Design review of a minibinder against a Streptomyces AMP-binding protein

Target, an AMP-binding protein from Streptomyces sp. NRRL S-1022, possibly a single domain of it: VPREVTRSPEEFLDLLVEQRVTVLSQTPSAFRSLVSAAASGDERIDRLALRSVVFAGEKLEFGELRPWVQRLGLDRPALVNMYGIT

Starting binder, 93 residues: MSRLERQIARMRRVVRRFRRPIGEDGVLLLVVDVSALRKAGPAALDRHVAAILAAGRSLAEEHGVSLRILVMDDPASGRYTSYTVYDRRRPPQ

Predicted starting complex, target first:
Amino acid sequence: VPREVTRSPEEFLDLLVEQRVTVLSQTPSAFRSLVSAAASGDERIDRLALRSVVFAGEKLEFGELRPWVQRLGLDRPALVNMYGIT
Amino acid sequence: MSRLERQIARMRRVVRRFRRPIGEDGVLLLVVDVSALRKAGPAALDRHVAAILAAGRSLAEEHGVSLRILVMDDPASGRYTSYTVYDRRRPPQ
């Protein structure tokens, strides 16, 4: 049974942690909020269970990804571009 | 191909491709942007979302993965609605 919950952008990280999200298929705006949190030192980033983040469409440039990669690296979560596989 | 058909096809590809990384104890969170449908009116938007959720449930059940869909109808505000579509960790009662 679906549940409907409206959430603010600042609660996006809480959702990822609380629901133990392991794969995120997302839009650029949703991912940019995660990058911003990583850049700001948000401790919730350390509690993520993510294994893969999937970019299916518009690709973020490396400059936008740098704070994320500096904090978390490239291995867990894997950053996967599905643009070229479809 | 319609917007609905494209979004369902993308969801199918992600569920199939990432079944293993999702894992038995994990969740796929799939973000769907429906903001382009705002000017079609609330009834059309509701029908589009319902179709996405139904397709997601069918795919999640077929592949045995837990799926949550996050619907974004206004990216400028950053507000969204989160739906638990199928949770293999908590079977239906």
């Amino acid at each position: 049974v679906p549940r409907e919950v409206t959430r603010s952008p600042e609660e996006f990280l809480d959702l990822l942690v609380e629901q133990r999200v392991t794969v995120l298929s997302q839009t650029p705006s949703a991912f940019r909020s995660l990058v911003s949190a990583a850049a700001s030192g948000d401790e919730r980033i350390d509690r993520l269970a993510l294994r893969s983040v999937v970019f299916a469409g518009e690709k973020l440039e490396f400059g936008e990804l740098r704070p994320w990669v500096q904090r978390l690296g490239l291995d867990r979560p894997a950053l996967v571009n599905m643009y070229g596989i479809t | 191909m319609s917007r609905l058909e494209r979004q369902i096809a993308r969801m199918r590809r992600v569920v199939r491709r990432f079944r293993r990384p999702i894992g038995e104890d994990g969740v796929l969170l799939l973000v769907v942007d429906v903001s382009a449908l705002r000017k079609a009116g609330p009834a059309a938007l509701d029908r589009h979302v319902a179709a996405i959720l139904a397709a997601g449930r069918s795919l999640a059940e077929e592949h045995g993965v837990s799926l949550r869909i996050l619907v974004m109808d206004d990216p400028a505000s950053g507000r969204y609605t989160s739906y638990t579509v199928y949770d293999r960790r908590r079977p239906p009662q």

The site centred on the target strand running from Val23 to Gln26, which paired with the binder's first strand. The binder's helix lay over target Val23, Val54, Val80 and Met82, while its second strand and Tyr80 met target Phe12 and Leu15. Its third strand ran beside the target's N-terminal segment.

All structures and binding effects described here were computed, and none was measured. Every mutation was made in the binder, and each variant was compared with the baseline, the best design up to that point.

1. Phe18 to Leu, Asp25 to Tyr and Met72 to Ser left predicted binding essentially unchanged. From the helix, Phe18 had covered target Val23, Ser52, Val54, Val80 and Met82, whereas leucine reached only Val23 and Val54. The other positions had been marginal. A smaller hydrophobic side chain seemed tolerable here, but the starting design remained the baseline.

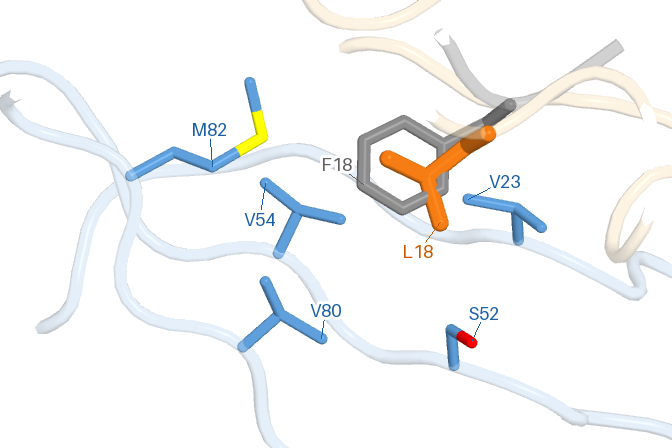
Phe18 to Leu beside target Val23, Val54 and Met82, with the old side chain gray, the new one orange and target residues blue. Only one of the repeated predictions is pictured each time, with dashes for its possible hydrogen bonds; the text follows the consensus of the predictions, so the two can differ.

2. With Phe18 to Tyr, Pro21 to Gly and Gly23 to Asp, computed binding fell sharply. Tyrosine lost target Val80 and Met82, and backbone hydrogen bonds from positions 21 and 22 to target Arg51 and Thr22, respectively, disappeared. A new salt bridge from Asp23 to target Arg51 did not compensate. The hydroxyl may have suited the greasy patch poorly, or glycine may have loosened the helix end.

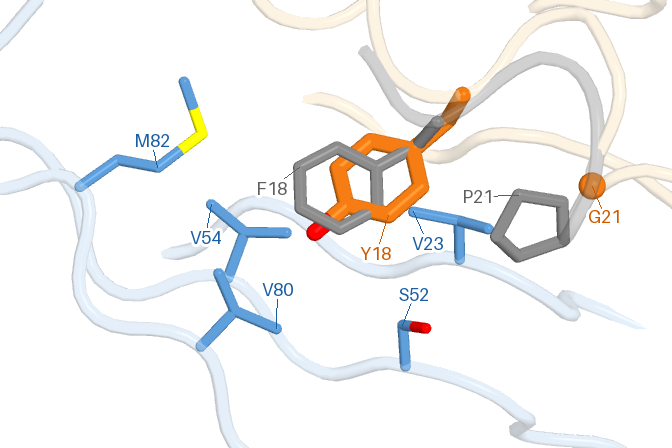
Phe18 to Tyr and Pro21 to Gly, with target Val23, Ser52 and Val54.

3. Ser82 to Val and Thr84 to Ser, both in the third strand, made little difference to predicted affinity. Valine, a good strand former, preserved the backbone pairing with target Val5 and added packing on target Leu15. Ser84 paired with the backbone of target Arg3. The extra contacts brought no clear benefit, and neither mutation was kept.

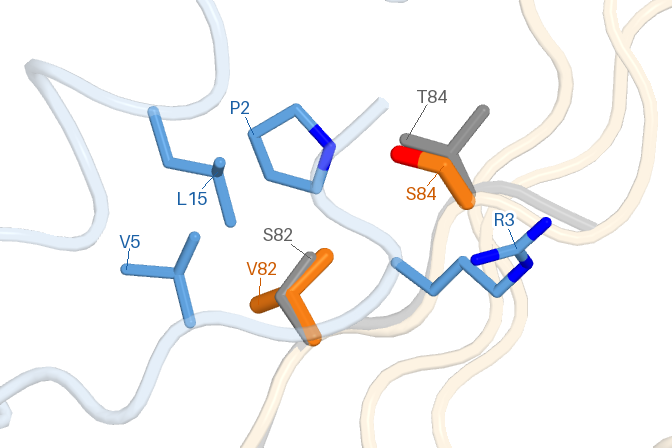
Ser82 to Val and Thr84 to Ser near target Arg3, Val5 and Leu15.

4. Predicted affinity was lower with Phe18 to Thr, Ser82 to Asp and Arg89 to Tyr. Threonine retained only target Val23, and aspartate, a poor strand former, lost the pairing with target Val5. Replacing Arg89 removed a like charge near target Arg20, but tyrosine found no lasting partner. The lost packing and pairing may have outweighed any electrostatic relief.

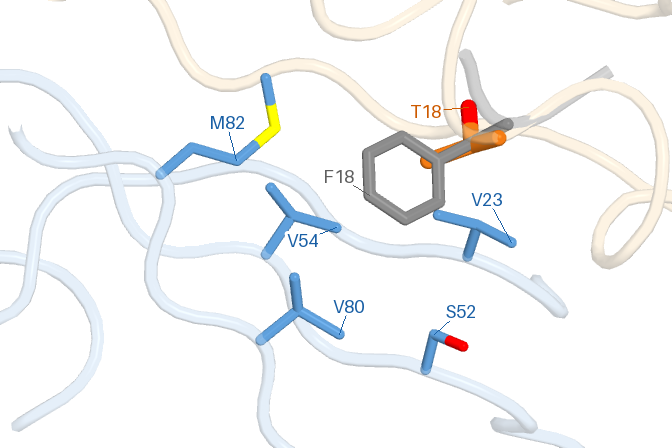
Phe18 to Thr with target Val23, Val54, Val80 and Met82.

5. Leu30 to Asn and Tyr83 to Arg improved predicted binding. In the first strand, Leu30 had only grazed target Ser25, while asparagine hydrogen-bonded to it, giving the hydroxyl a polar partner. Position 83 traded packing on target Pro2 and Arg3 for packing on the oppositely charged Glu4. Binder Asp25 also gained a salt bridge to target Arg51. Either mutation could have been responsible, and both entered the baseline.

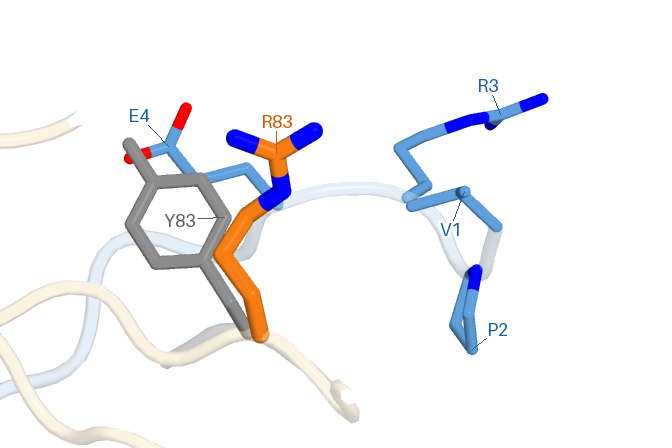
Tyr83 to Arg beside target Pro2, Arg3 and Glu4.

6. Computed binding held roughly steady after Phe18 to Pro and Leu70 to Val. Proline gave up the hydrophobic patch altogether, but binder Arg17 now packed on target Val23 and hydrogen-bonded to target Ser52, perhaps compensating. Val70 still met target Phe12. Backbone bonds from Pro21 and Ile22 were lost as in variant 2, so their loss was not always costly. The baseline stayed.

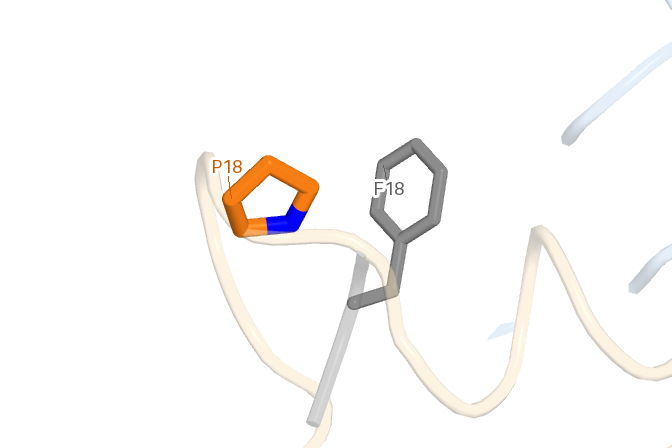
Phe18 to Pro, with the old binder laid onto the new pose and no target residue near enough to draw.

7. Arg13 to Leu, Val31 to Pro and Arg83 to Leu greatly reduced predicted binding, and no reliable bound arrangement emerged. The arginines had packed on target Met82 and Glu4, and Val31 had paired with the backbone of target Ser25. Proline lacks an amide hydrogen and fits strands poorly, making it the likeliest culprit, though it was not tested alone.

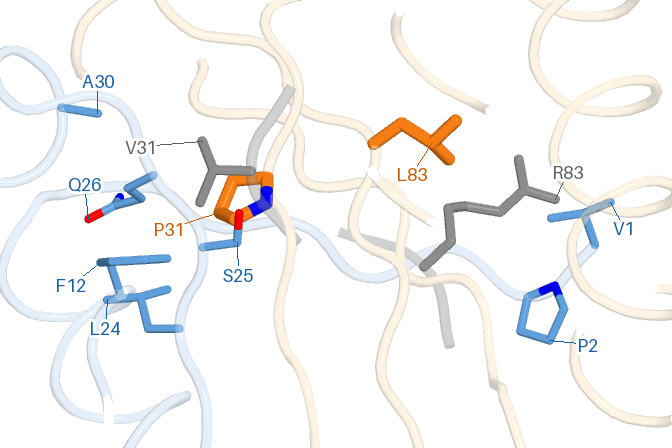
Val31 to Pro and Arg83 to Leu, with target Pro2, Leu24, Ser25 and Gln26.

8. Arg68 to Ile together with Arg79 to Glu was expected to hurt binding. Isoleucine in the second strand still packed on target Gln19 but could not supply arginine's hydrogen bond. Loop position 79 stayed peripheral. Ile22's backbone bonds and Asp25's salt bridge also disappeared, so the cost may have extended beyond the mutated sites.

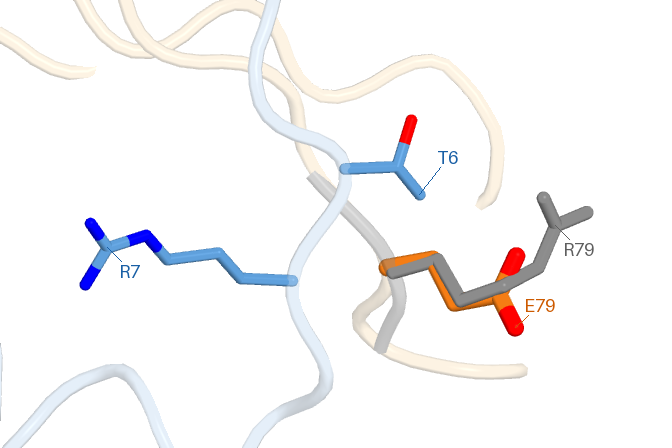
Arg79 to Glu near target Thr6 and Arg7.

9. Computed binding went down with Ser82 to Tyr and Arg89 to Trp. Tyrosine lost the backbone pairing with target Val5, possibly because the ring was too bulky. In this baseline Arg89 had hydrogen-bonded to the backbone of target Gln19, and tryptophan offered no stable replacement. Ile22 again lost its backbone bonds.

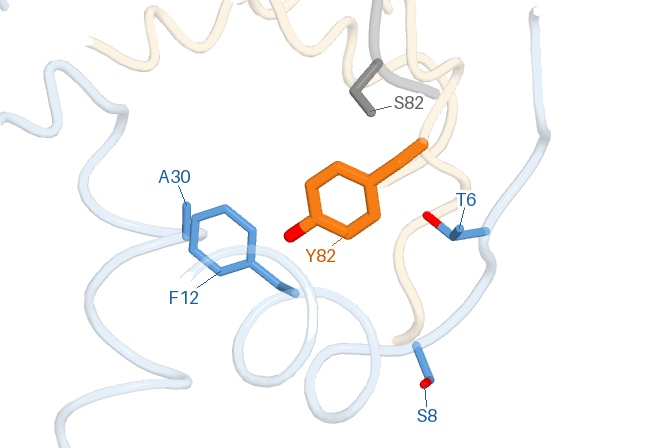
Ser82 to Tyr, with the old binder laid onto the new pose and target Thr6, Ser8, Phe12 and Ala30 drawn.

10. Arg10 to His and Gly78 to Glu gave about the same predicted affinity. Histidine in the helix kept the packing on target Ala56 and added a hydrogen bond to target Ser25. Glu78 remained at the fringe, while nearby Tyr80 shifted its backbone pairing from target Arg7 to Thr6. Gains and losses may have cancelled, and the baseline was retained.

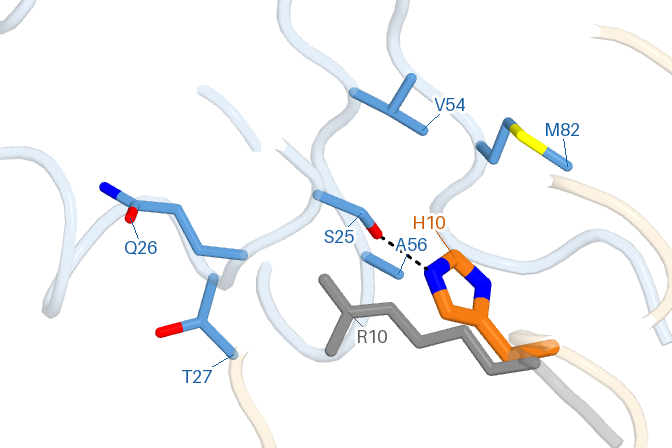
Arg10 to His with target Ser25, Gln26 and Ala56.

11. Gly26 to Ala and Arg89 to Ala lowered predicted affinity substantially. Ala89 could not maintain the bond to target Gln19. Gly26 had made little contact, but it sat in the loop entering the first strand, where alanine may have restricted a backbone shape that glycine allows. Neighbouring Pro21 and Ile22 lost backbone bonds, although Glu24 gained a salt bridge to target Arg51.

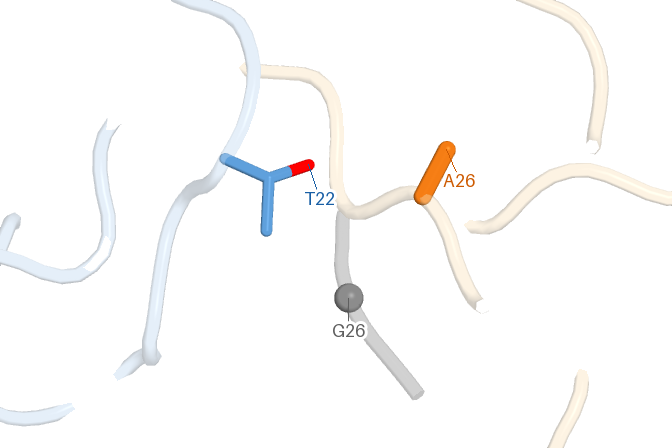
Gly26 to Ala beside target Thr22, with the old binder laid onto the new pose.

12. Predicted binding was reduced by Phe18 to Ile and Arg83 to Trp. Isoleucine only brushed target Val23 and Val54. Tryptophan spread across target Pro2, Arg3 and Glu4 but removed the positive charge beside the glutamate. Since proline had been tolerated at position 18, lost packing there was not a sufficient explanation.

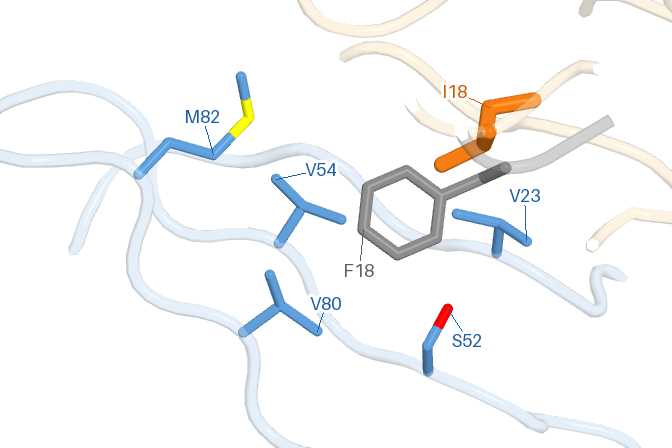
Phe18 to Ile with target Val23, Ser52, Val54 and Val80.

13. Phe18 to Tyr, Leu28 to Trp and Ser82 to Ala caused a large drop in computed binding. The binder adopted a different pose, with none of these positions holding a contact. Leu28 had packed on target Val23 from the first strand, and tryptophan may have been too large there. Tyr18, shared with variant 2, was also suspect.

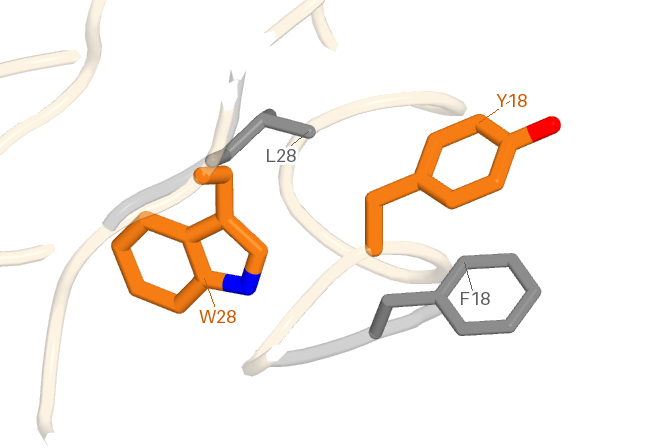
Phe18 to Tyr and Leu28 to Trp, with the old binder laid onto the new pose and no target residue within drawing range.

14. Predicted affinity was much lower after Ile22 to Met, Asp25 to Pro and Val27 to Asp. Methionine lost Ile22's backbone bonds and its packing on target Val23, and proline removed the salt bridge to target Arg51. Asp27 kept the backbone pairing with target Thr22 and Val23 but no longer packed on Val21. This stretch appeared to need nonpolar side chains as well as backbone bonds.

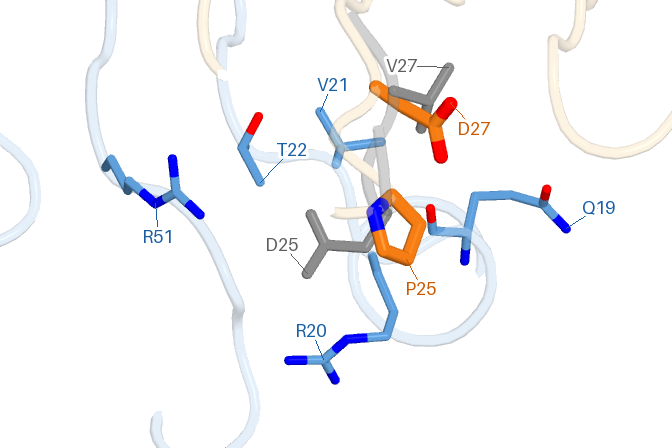
Val27 to Asp and Asp25 to Pro near target Arg20, Val21, Thr22 and Arg51.

15. Phe18 to Val with Tyr80 to Glu was expected to hurt binding severely. Tyr80 had packed on target Arg7, Phe12 and Leu15 and hydrogen-bonded to the nearby backbone. Glutamate kept only the packing on Arg7, valine scarcely reached target Val23, and the pose shifted. Exchanging a ring for a charge beside hydrophobic residues probably contributed.

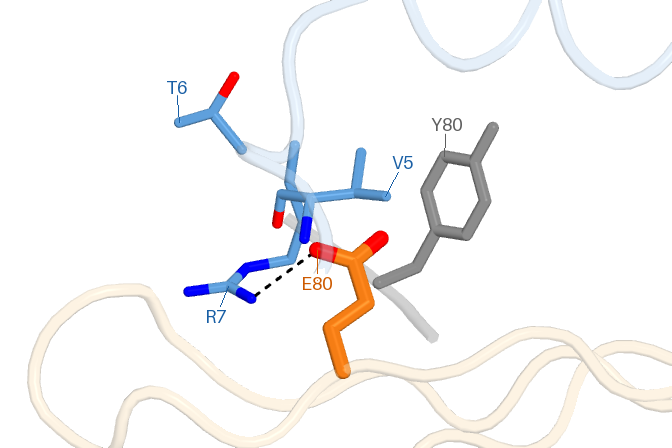
Tyr80 to Glu near target Val5, Thr6 and Arg7, with the old binder laid onto the new pose.

16. Computed binding went up with Arg10 to His, Met72 to Glu and Val85 to Ile, and all were carried forward. Histidine again hydrogen-bonded to target Ser25 while packing on Ala56. Position 72 still only skimmed target Ala30, and position 85 had no persistent contact. Because His10 had brought no net gain in variant 10, the contacts did not settle the cause.

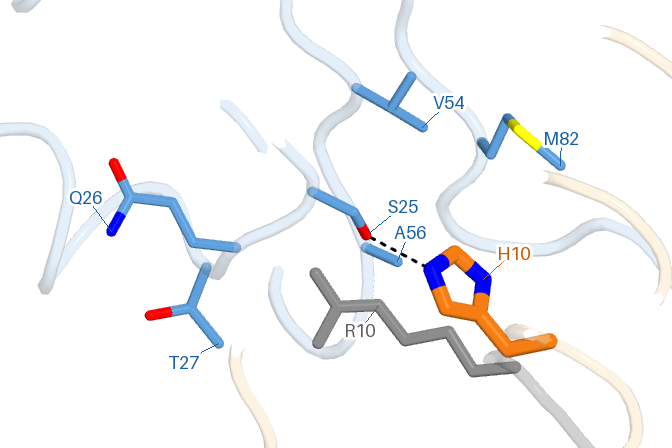
Arg10 to His beside target Ser25, Val54 and Ala56.

17. Val14 to Ile and Leu29 to Glu sent predicted binding steeply down, leaving no trustworthy model of the complex. Val14 had packed on target Met82. Leu29 had paired with the backbone of target Val23 and Ser25 while nestling against Phe12, Val21 and Leu24. Burying a carboxylate there was a more plausible cause than the conservative helix mutation.

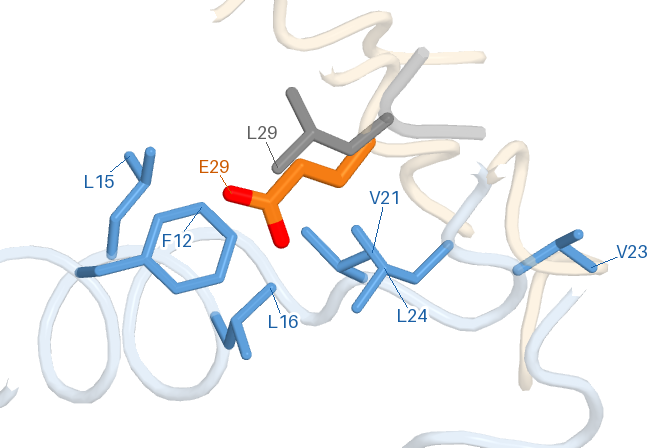
Leu29 to Glu with target Phe12, Val21 and Leu24, the variant laid onto the earlier design's pose.

18. His10 to Asp and Pro21 to Val left predicted affinity about level. Aspartate lost the hydrogen bond to target Ser25 and most contact with Ala56. Valine kept the backbone bond to target Arg51 and added packing on it and on Val23, possibly offsetting that loss. The baseline did not change.

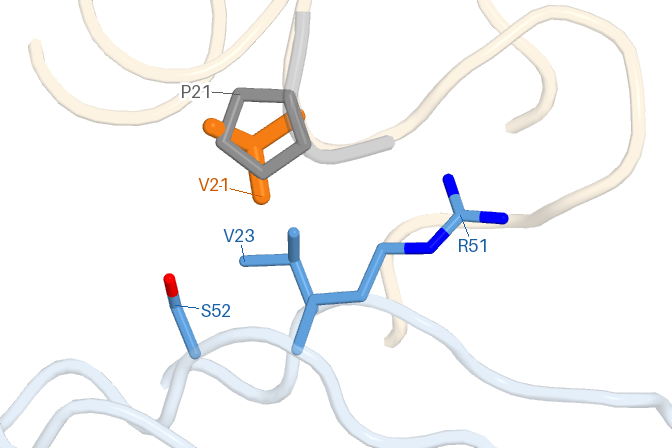
Pro21 to Val beside target Val23, Arg51 and Ser52.

The best design was variant 16, which carried Arg10 to His, Leu30 to Asn, Met72 to Glu, Tyr83 to Arg and Val85 to Ile. Its interface was modelled with confidence, and its predicted affinity was higher than the starting binder's.

Final sequence: MSRLERQIAHMRRVVRRFRRPIGEDGVLLNVVDVSALRKAGPAALDRHVAAILAAGRSLAEEHGVSLRILVEDDPASGRYTSRTIYDRRRPPQ

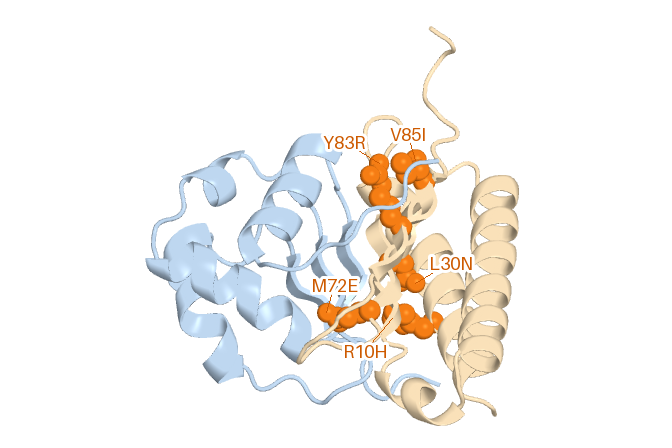
The whole final complex, with the target pale blue, the binder pale orange and side chains that differ from the start as orange spheres.

The predictions favored a binder that paired its backbone with target Thr22 to Ser25 through positions 27, 29 and 31. Around that pairing, they favored aliphatic side chains at 22 and 27 to 29, against target Phe12, Val21, Val23 and Leu24, and an aromatic at 80 near target Phe12. Phe18 gave the widest coverage of the patch around target Val54, although some replacements were tolerated. Polar partners suited the margins: Asn30 and perhaps His10 for target Ser25, Asp25 for target Arg51, Arg68 and Arg89 for target Gln19, and Arg83 near target Glu4.

With the caution that mutations were always tested in groups, the predictions argued against acidic residues at 27, 29 or 80, proline at 31, tyrosine at 18, bulky rings at 28 or 82, and replacing Gly26 or Arg89.